Side-chain swaps in a nanobody against an EthD domain-containing protein

Target, an EthD domain-containing protein: MIKVTVMYPYTEGARFDHTYYRDMHMPMVKARLGSACAYYTIDKGLTGRVPAEPPAFVAMCGFICDSVEGYEAAIQPHRAEILGDIANYTDIVPVVQVSEVIVERLDL

Starting nanobody (VHH): QLQLVESGGGLVQAGGSMRLSCAASGSTDYFIMGWHRQAPGKQRELVAAILEDLISYDDSVKGRFTISRDNTKNTVYLQMNSLKVEDTAVYYCARSDLFIPSLTYWGQGTQVTVSS

Co-folded model of the target and the binder:
Amino acid sequence: MIKVTVMYPYTEGARFDHTYYRDMHMPMVKARLGSACAYYTIDKGLTGRVPAEPPAFVAMCGFICDSVEGYEAAIQPHRAEILGDIANYTDIVPVVQVSEVIVERLDL
Amino acid sequence: QLQLVESGGGLVQAGGSMRLSCAASGSTDYFIMGWHRQAPGKQRELVAAILEDLISYDDSVKGRFTISRDNTKNTVYLQMNSLKVEDTAVYYCARSDLFIPSLTYWGQGTQVTVSS
């Protein structure tokens, strides 16, 4: 199980439309990923380490997928559509990390 | 198989200008094209990146450097103005995939030397 994390660095004065990202962009990406992605999260940055600090990232998402290969195969046909939609919500070049999920704790 | 070839480096006096080119053997469309630099004894650092119409710069080069691309030639440029001795480094072109960041391709680098 892997997680693809897309992070938008905080930059003073940069634009990020959280409503479009939540309601338009991310549902479209999930629809294109289909069963290759089990679920996703969207995070809005609140603060850095202390409340007065800006967050390191204004926003980020995580896609939980079974494998890198499955994720890549599902998203590749839709690259132009997904990348072309970024300008509708931000002017920030995102940072991406692919991680192995070591632990997922859903028990509460 | 993808090859990136940097050119345009060399020796320039402080305050001068230089333009770097990166010719890709494949498409640059929908990839993060970046310029990185490495000074002797330092870690490689991102200087500028372009993803379609999105552009970012390191704070040390804002207002002095401009990244651009010509997709008909699969070429990315770095225009460097008001050069400082601190800009002396090997400059590397990179193509990164937003969806598969572990698949980054690097050029061989081009030396930029800024003399006082």

Residues were numbered sequentially along each chain, not by an antibody scheme. The target site combined a helical face (including Y71, E72, I75, R79 and L83), a loop (D91 to P94) and a strand (V96, V98). The nanobody's CDR1 lay near target R79, CDR2 reached the loop, and CDR3 spanned the helical face and the strand. All structures and binding effects were computed and would need confirming by experiment. Swaps always name binder residues, and each mutant was built from and compared with the incumbent, the best design up to then.

1. F99R replaced a CDR3 ring that lay among target Y71, I75, R79, I82 and L83. The mutant was a far poorer predicted binder. It could not be placed reliably, probably because a positive charge was unsuited to a largely nonpolar patch beside target R79.

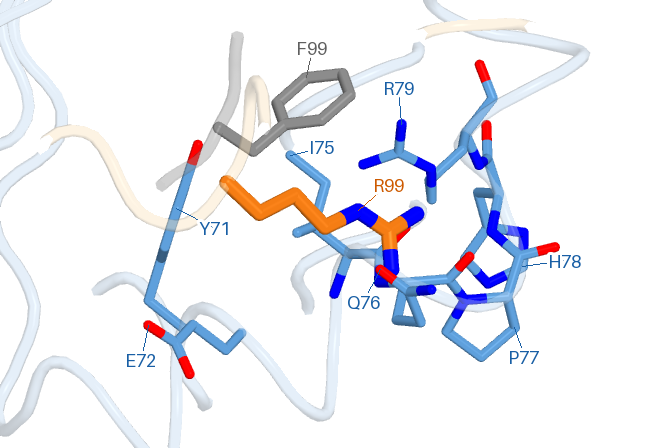
F99R laid onto the earlier pose near target Y71, I75 and R79, with the old side chain gray, the new one orange and target residues blue. Only one of the repeated predictions is pictured each time, with dashes for its possible hydrogen bonds; the text counts only contacts that most of the models share.

2. S56I+F99I+P101Y changed the same ring, a CDR2 serine touching target V93, and a CDR3 proline resting on target V96 and V98. Predicted affinity fell sharply. No dependable pose emerged. Tyrosine may have crowded the strand or altered the shape of CDR3, but the swaps could not be judged separately.

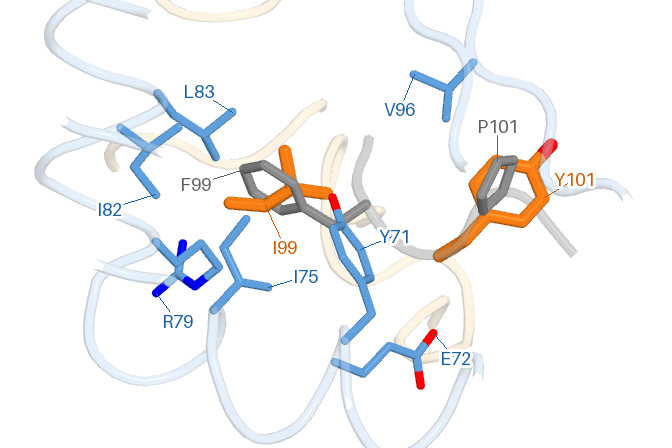
F99I and P101Y with target Y71, I75, R79, L83 and V96.

3. L54I+D97Q+P101V altered a CDR2 leucine against target I86 and D91, the aspartate salt-bridged to target R79, and the proline over the strand. This mutant ranked worse. Its position on the target was uncertain, and losing the charge that paired with R79 was only one possible cause.

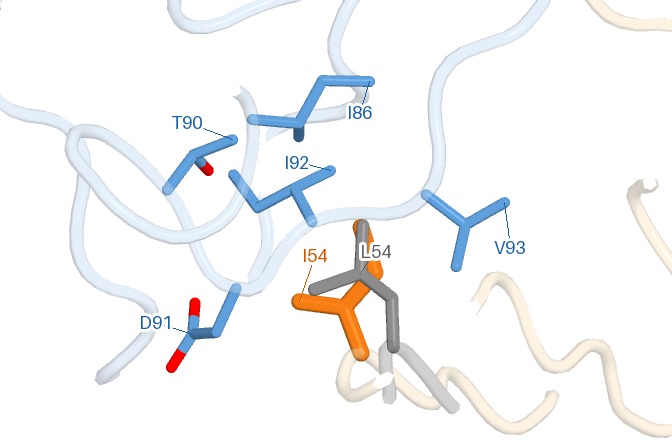
L54I beside target I86 and T90 to V93.

4. L54A shortened the leucine that contacted target I86 and D91. Predicted affinity rose, and the mutant became the incumbent. Alanine lay against target D91, I92 and V93, suggesting that a small side chain let CDR2 settle closer along the loop.

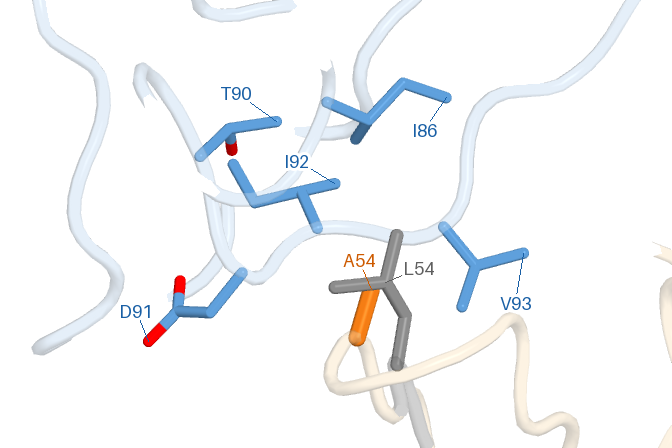
L54A beside target I86, D91, I92 and V93.

5. I32Y put an aromatic ring in place of a CDR1 isoleucine that rested on target V93. The result was inferior by the score. Tyrosine only grazed target P94, and although CDR3 gained contacts on the helical face, binder Y30, A54 and F99 lost theirs with target A80, I92 and R79, respectively. The ring was probably too bulky and shifted the binder.

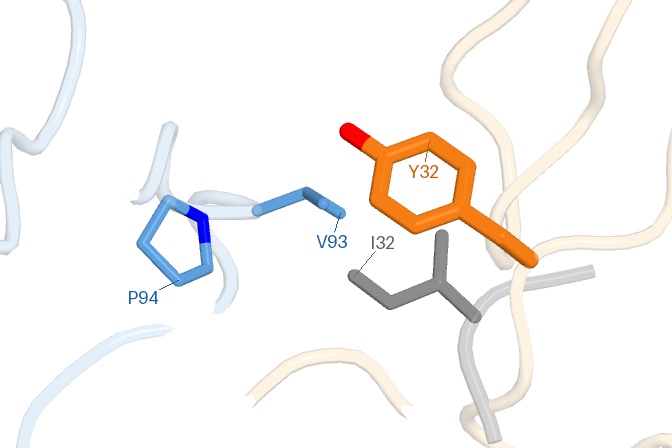
I32Y with target V93 and P94.

6. I32T+D53N+F99N changed the isoleucine on target V93, a CDR2 aspartate that brushed target A87, and the ring among target I75, R79, I82 and L83. The mutant ranked far worse. Its binding mode was unresolved. A polar amide in the nonpolar patch was a plausible liability, though it was not tested alone.

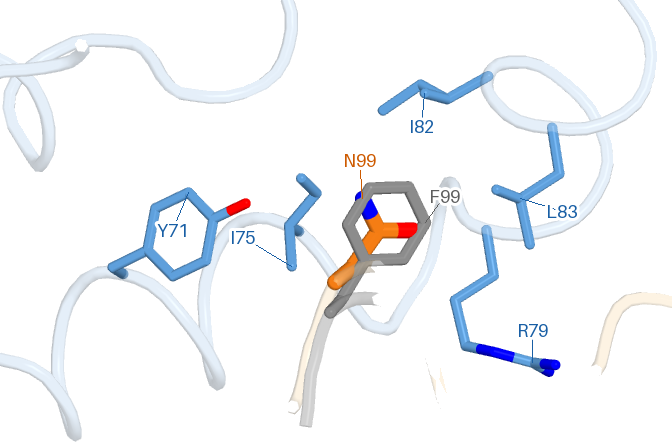
F99N with target Y71, I75, R79, I82 and L83.

7. Y30Q+F99V removed two rings: Y30 touched target A80 and L83 and made a backbone hydrogen bond to R79, while F99 sat on the helical face. Predicted affinity was essentially unchanged, and the incumbent stayed. Q30 kept only the hydrogen bond. V99 still reached target I75, R79, I82 and L83 and added a backbone hydrogen bond to Y71, so this position apparently did not require an aromatic ring.

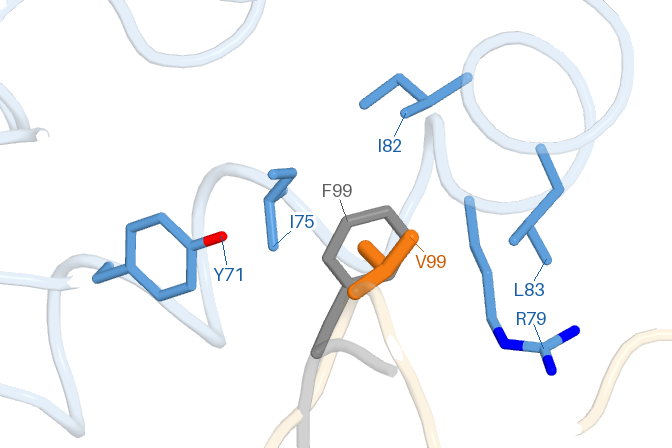
F99V among target Y71, I75, R79, I82 and L83.

8. L98F enlarged a CDR3 leucine lying on target L83, P94 and V96. The mutant ranked about level and was not kept. Phenylalanine preserved those contacts and also reached target V6, suggesting there was spare room but little reward for filling it.

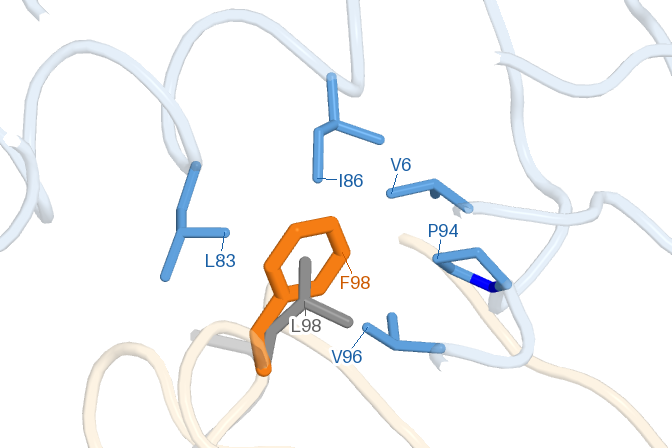
L98F with target V6, L83, P94 and V96.

9. E52L+I100S replaced a CDR2 glutamate with no consistent target contact and a CDR3 isoleucine against target E72. This was a better predicted binder and became the incumbent, carrying L54A with it. L52 met target L83, S100 hydrogen-bonded to target Q76, and binder A49 and S56 gained packing and a hydrogen bond, respectively, at target V93. Both swaps plausibly improved the chemical match, one nonpolar and the other polar.

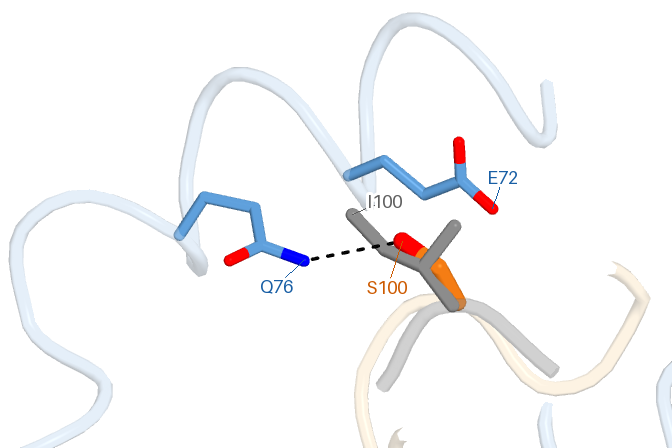
I100S with target E72 and Q76.

10. Y30H+L52F+F99R changed three residues that all touched target L83, with F99 also covering target I75, R79 and I82. Predicted affinity fell steeply. The mutant had no trustworthy pose. F99R, damaging alone in mutant 1, was probably enough to explain this.

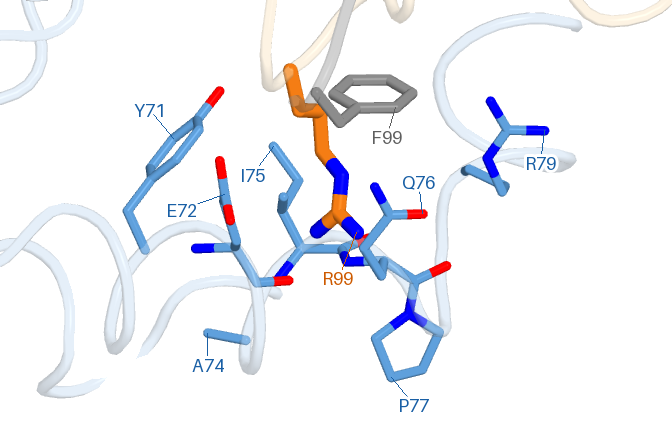
F99R laid onto the earlier pose near target Y71, I75, Q76 and R79.

11. S100L exchanged the serine bonded to target Q76 for leucine. The mutant was a poorer predicted binder. Leucine leaned on target E72, as the original isoleucine had, and Q76 lost its hydrogen bonds to both this position and binder D97. This single swap supported a preference for a small polar residue here.

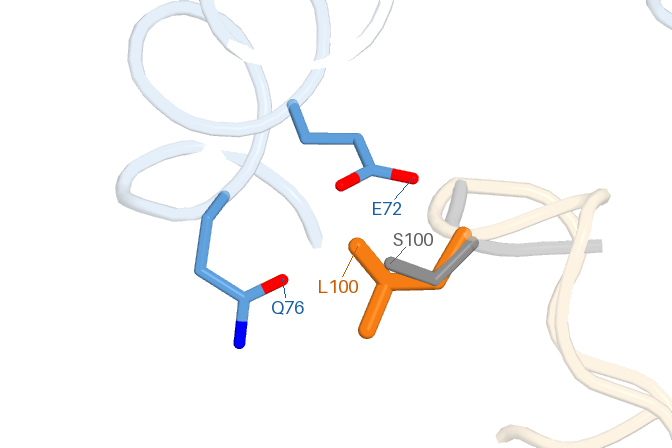
S100L with target E72 and Q76.

12. I32D+I55R+S102T altered I32 on target V93, I55, whose backbone bonded to that of target D91, and S102, which skimmed target E72. It was far inferior by the score. All three new residues made only marginal contacts, and the backbone bond was gone. Placing charges beside nonpolar target V93 may have loosened the hold on the loop.

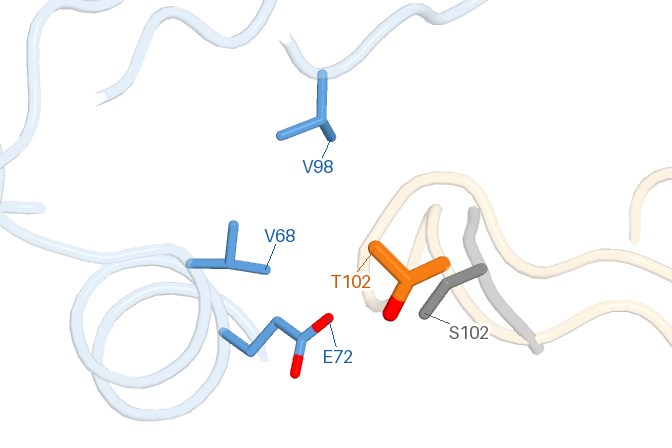
S102T with target V68, E72 and V98.

13. A49Y enlarged a CDR2 alanine in contact with target V93. The mutant ranked far worse. Tyrosine found no stable partner, binder I32 and A54 lost their packing on target V93 and D91, and binder Y30 lost its bond to target R79. The ring likely did not fit and displaced its neighbours.

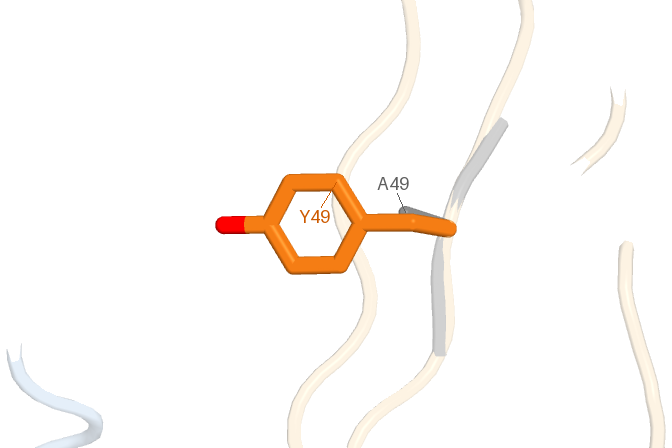
A49Y with the old binder laid onto the new pose and no target residue close enough to draw.

14. S56T added a methyl group to the serine that touched target V93 and hydrogen-bonded to its backbone. Predicted affinity held steady, and serine was retained. Threonine made the same contacts, consistent with the shared hydroxyl being the useful feature.

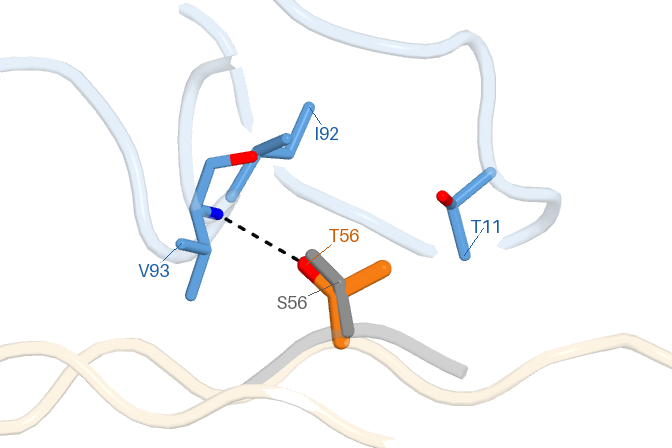
S56T with target T11, I92 and V93.

15. Y30F+I55T+S102R changed the tyrosine at target R79 and L83, the isoleucine backbone-bonded to target D91, and the serine near target E72. The mutant was comparable by the score and was not adopted. F30 kept the tyrosine's contacts, while R102 lay on target V68 and formed salt bridges with E69 and E72. T55 lost the backbone bond, so gains and losses may have cancelled.

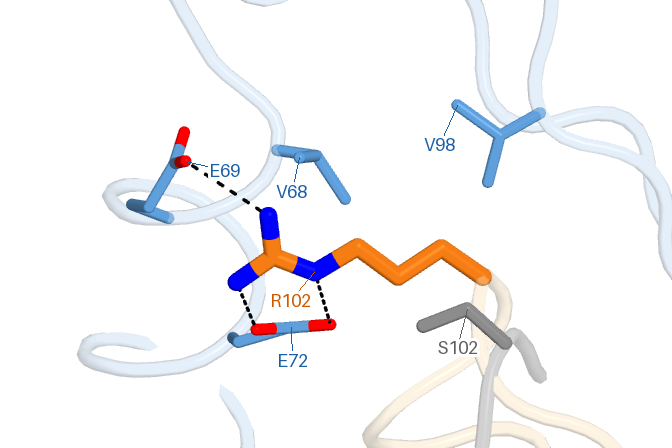
S102R with target V68, E69, E72 and V98.

16. Y30E+F31Y+S102L replaced the tyrosine at target R79 and L83, a CDR1 phenylalanine against R79, and the serine near target E72. Predicted affinity rose, and all three swaps entered the incumbent. E30 formed a salt bridge with target R79 while still touching L83, whereas Y31 scarcely reached R79. L102 covered target V68 and V98. The charge pair and added nonpolar contact were likely contributors, although neither was isolated.

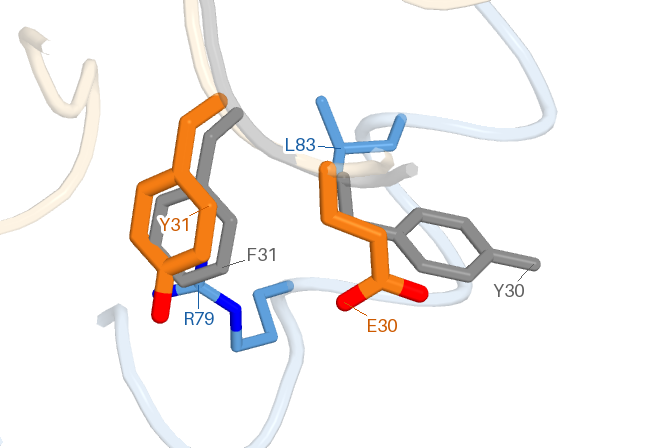
Y30E and F31Y with target R79 and L83.

17. Y31Q+A54K+L102Y changed the tyrosine grazing target R79, the alanine on target D91, and the leucine on target V68 and V98. This mutant ranked worse. Q31 and Y102 kept their predecessors' partners, K54 additionally reached target I86 and A87, and binder P101 lost contact with target E72. These contacts did not clearly explain the decline, though it fitted a preference for a small residue at binder position 54.

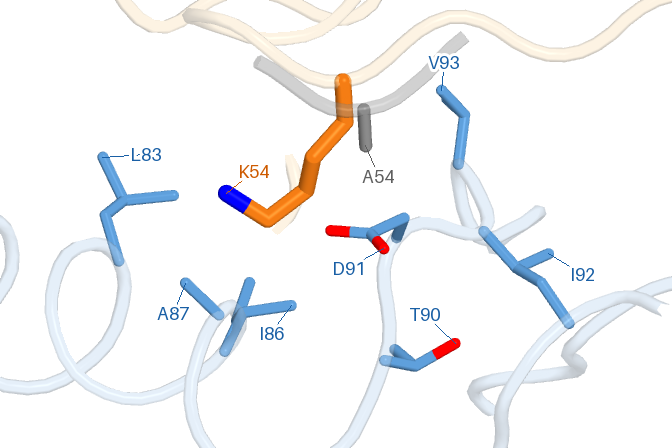
A54K with target I86, A87, D91 and V93.

The best design was mutant 16, which carried Y30E+F31Y+E52L+L54A+I100S+S102L. It was a far better predicted binder than the starting nanobody, with a confidently modelled interface.

Final sequence: QLQLVESGGGLVQAGGSMRLSCAASGSTDEYIMGWHRQAPGKQRELVAAILLDAISYDDSVKGRFTISRDNTKNTVYLQMNSLKVEDTAVYYCARSDLFSPLLTYWGQGTQVTVSS

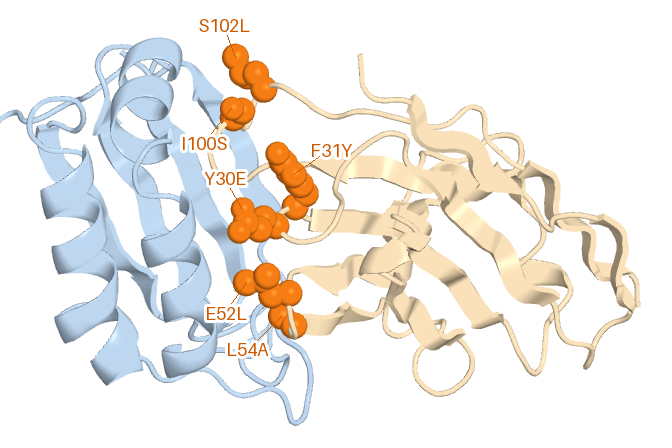
The final complex, with the target pale blue, the binder pale orange and side chains that differ from the start as orange spheres.

Overall, the predictions favored a nonpolar CDR3 across the target's helical face and strand. Binder F99 covered target I75, I82 and L83, binder L98 and P101 met target V96, and binder L102 extended the patch to target V68 and V98. Phenylalanine was tolerated at binder position 98, as was valine at 99 alongside Y30Q. In CDR2, L51 and L52 added nonpolar cover for target L83.

Around this core, the favored design matched polar groups to specific partners: acidic residues at binder positions 30 and 97 for target R79, serine at 100 for target Q76, and a hydroxyl at 56 for the backbone of target V93. Facing the target loop, the predictions favored a close fit, with alanine at binder positions 49 and 54 and isoleucine at 32. Single swaps argued against arginine at 99, tyrosine at 32 or 49, and leucine at 100. Combined swaps suggested, less firmly, avoiding asparagine at 99 and charged residues at 32, 54 and 55.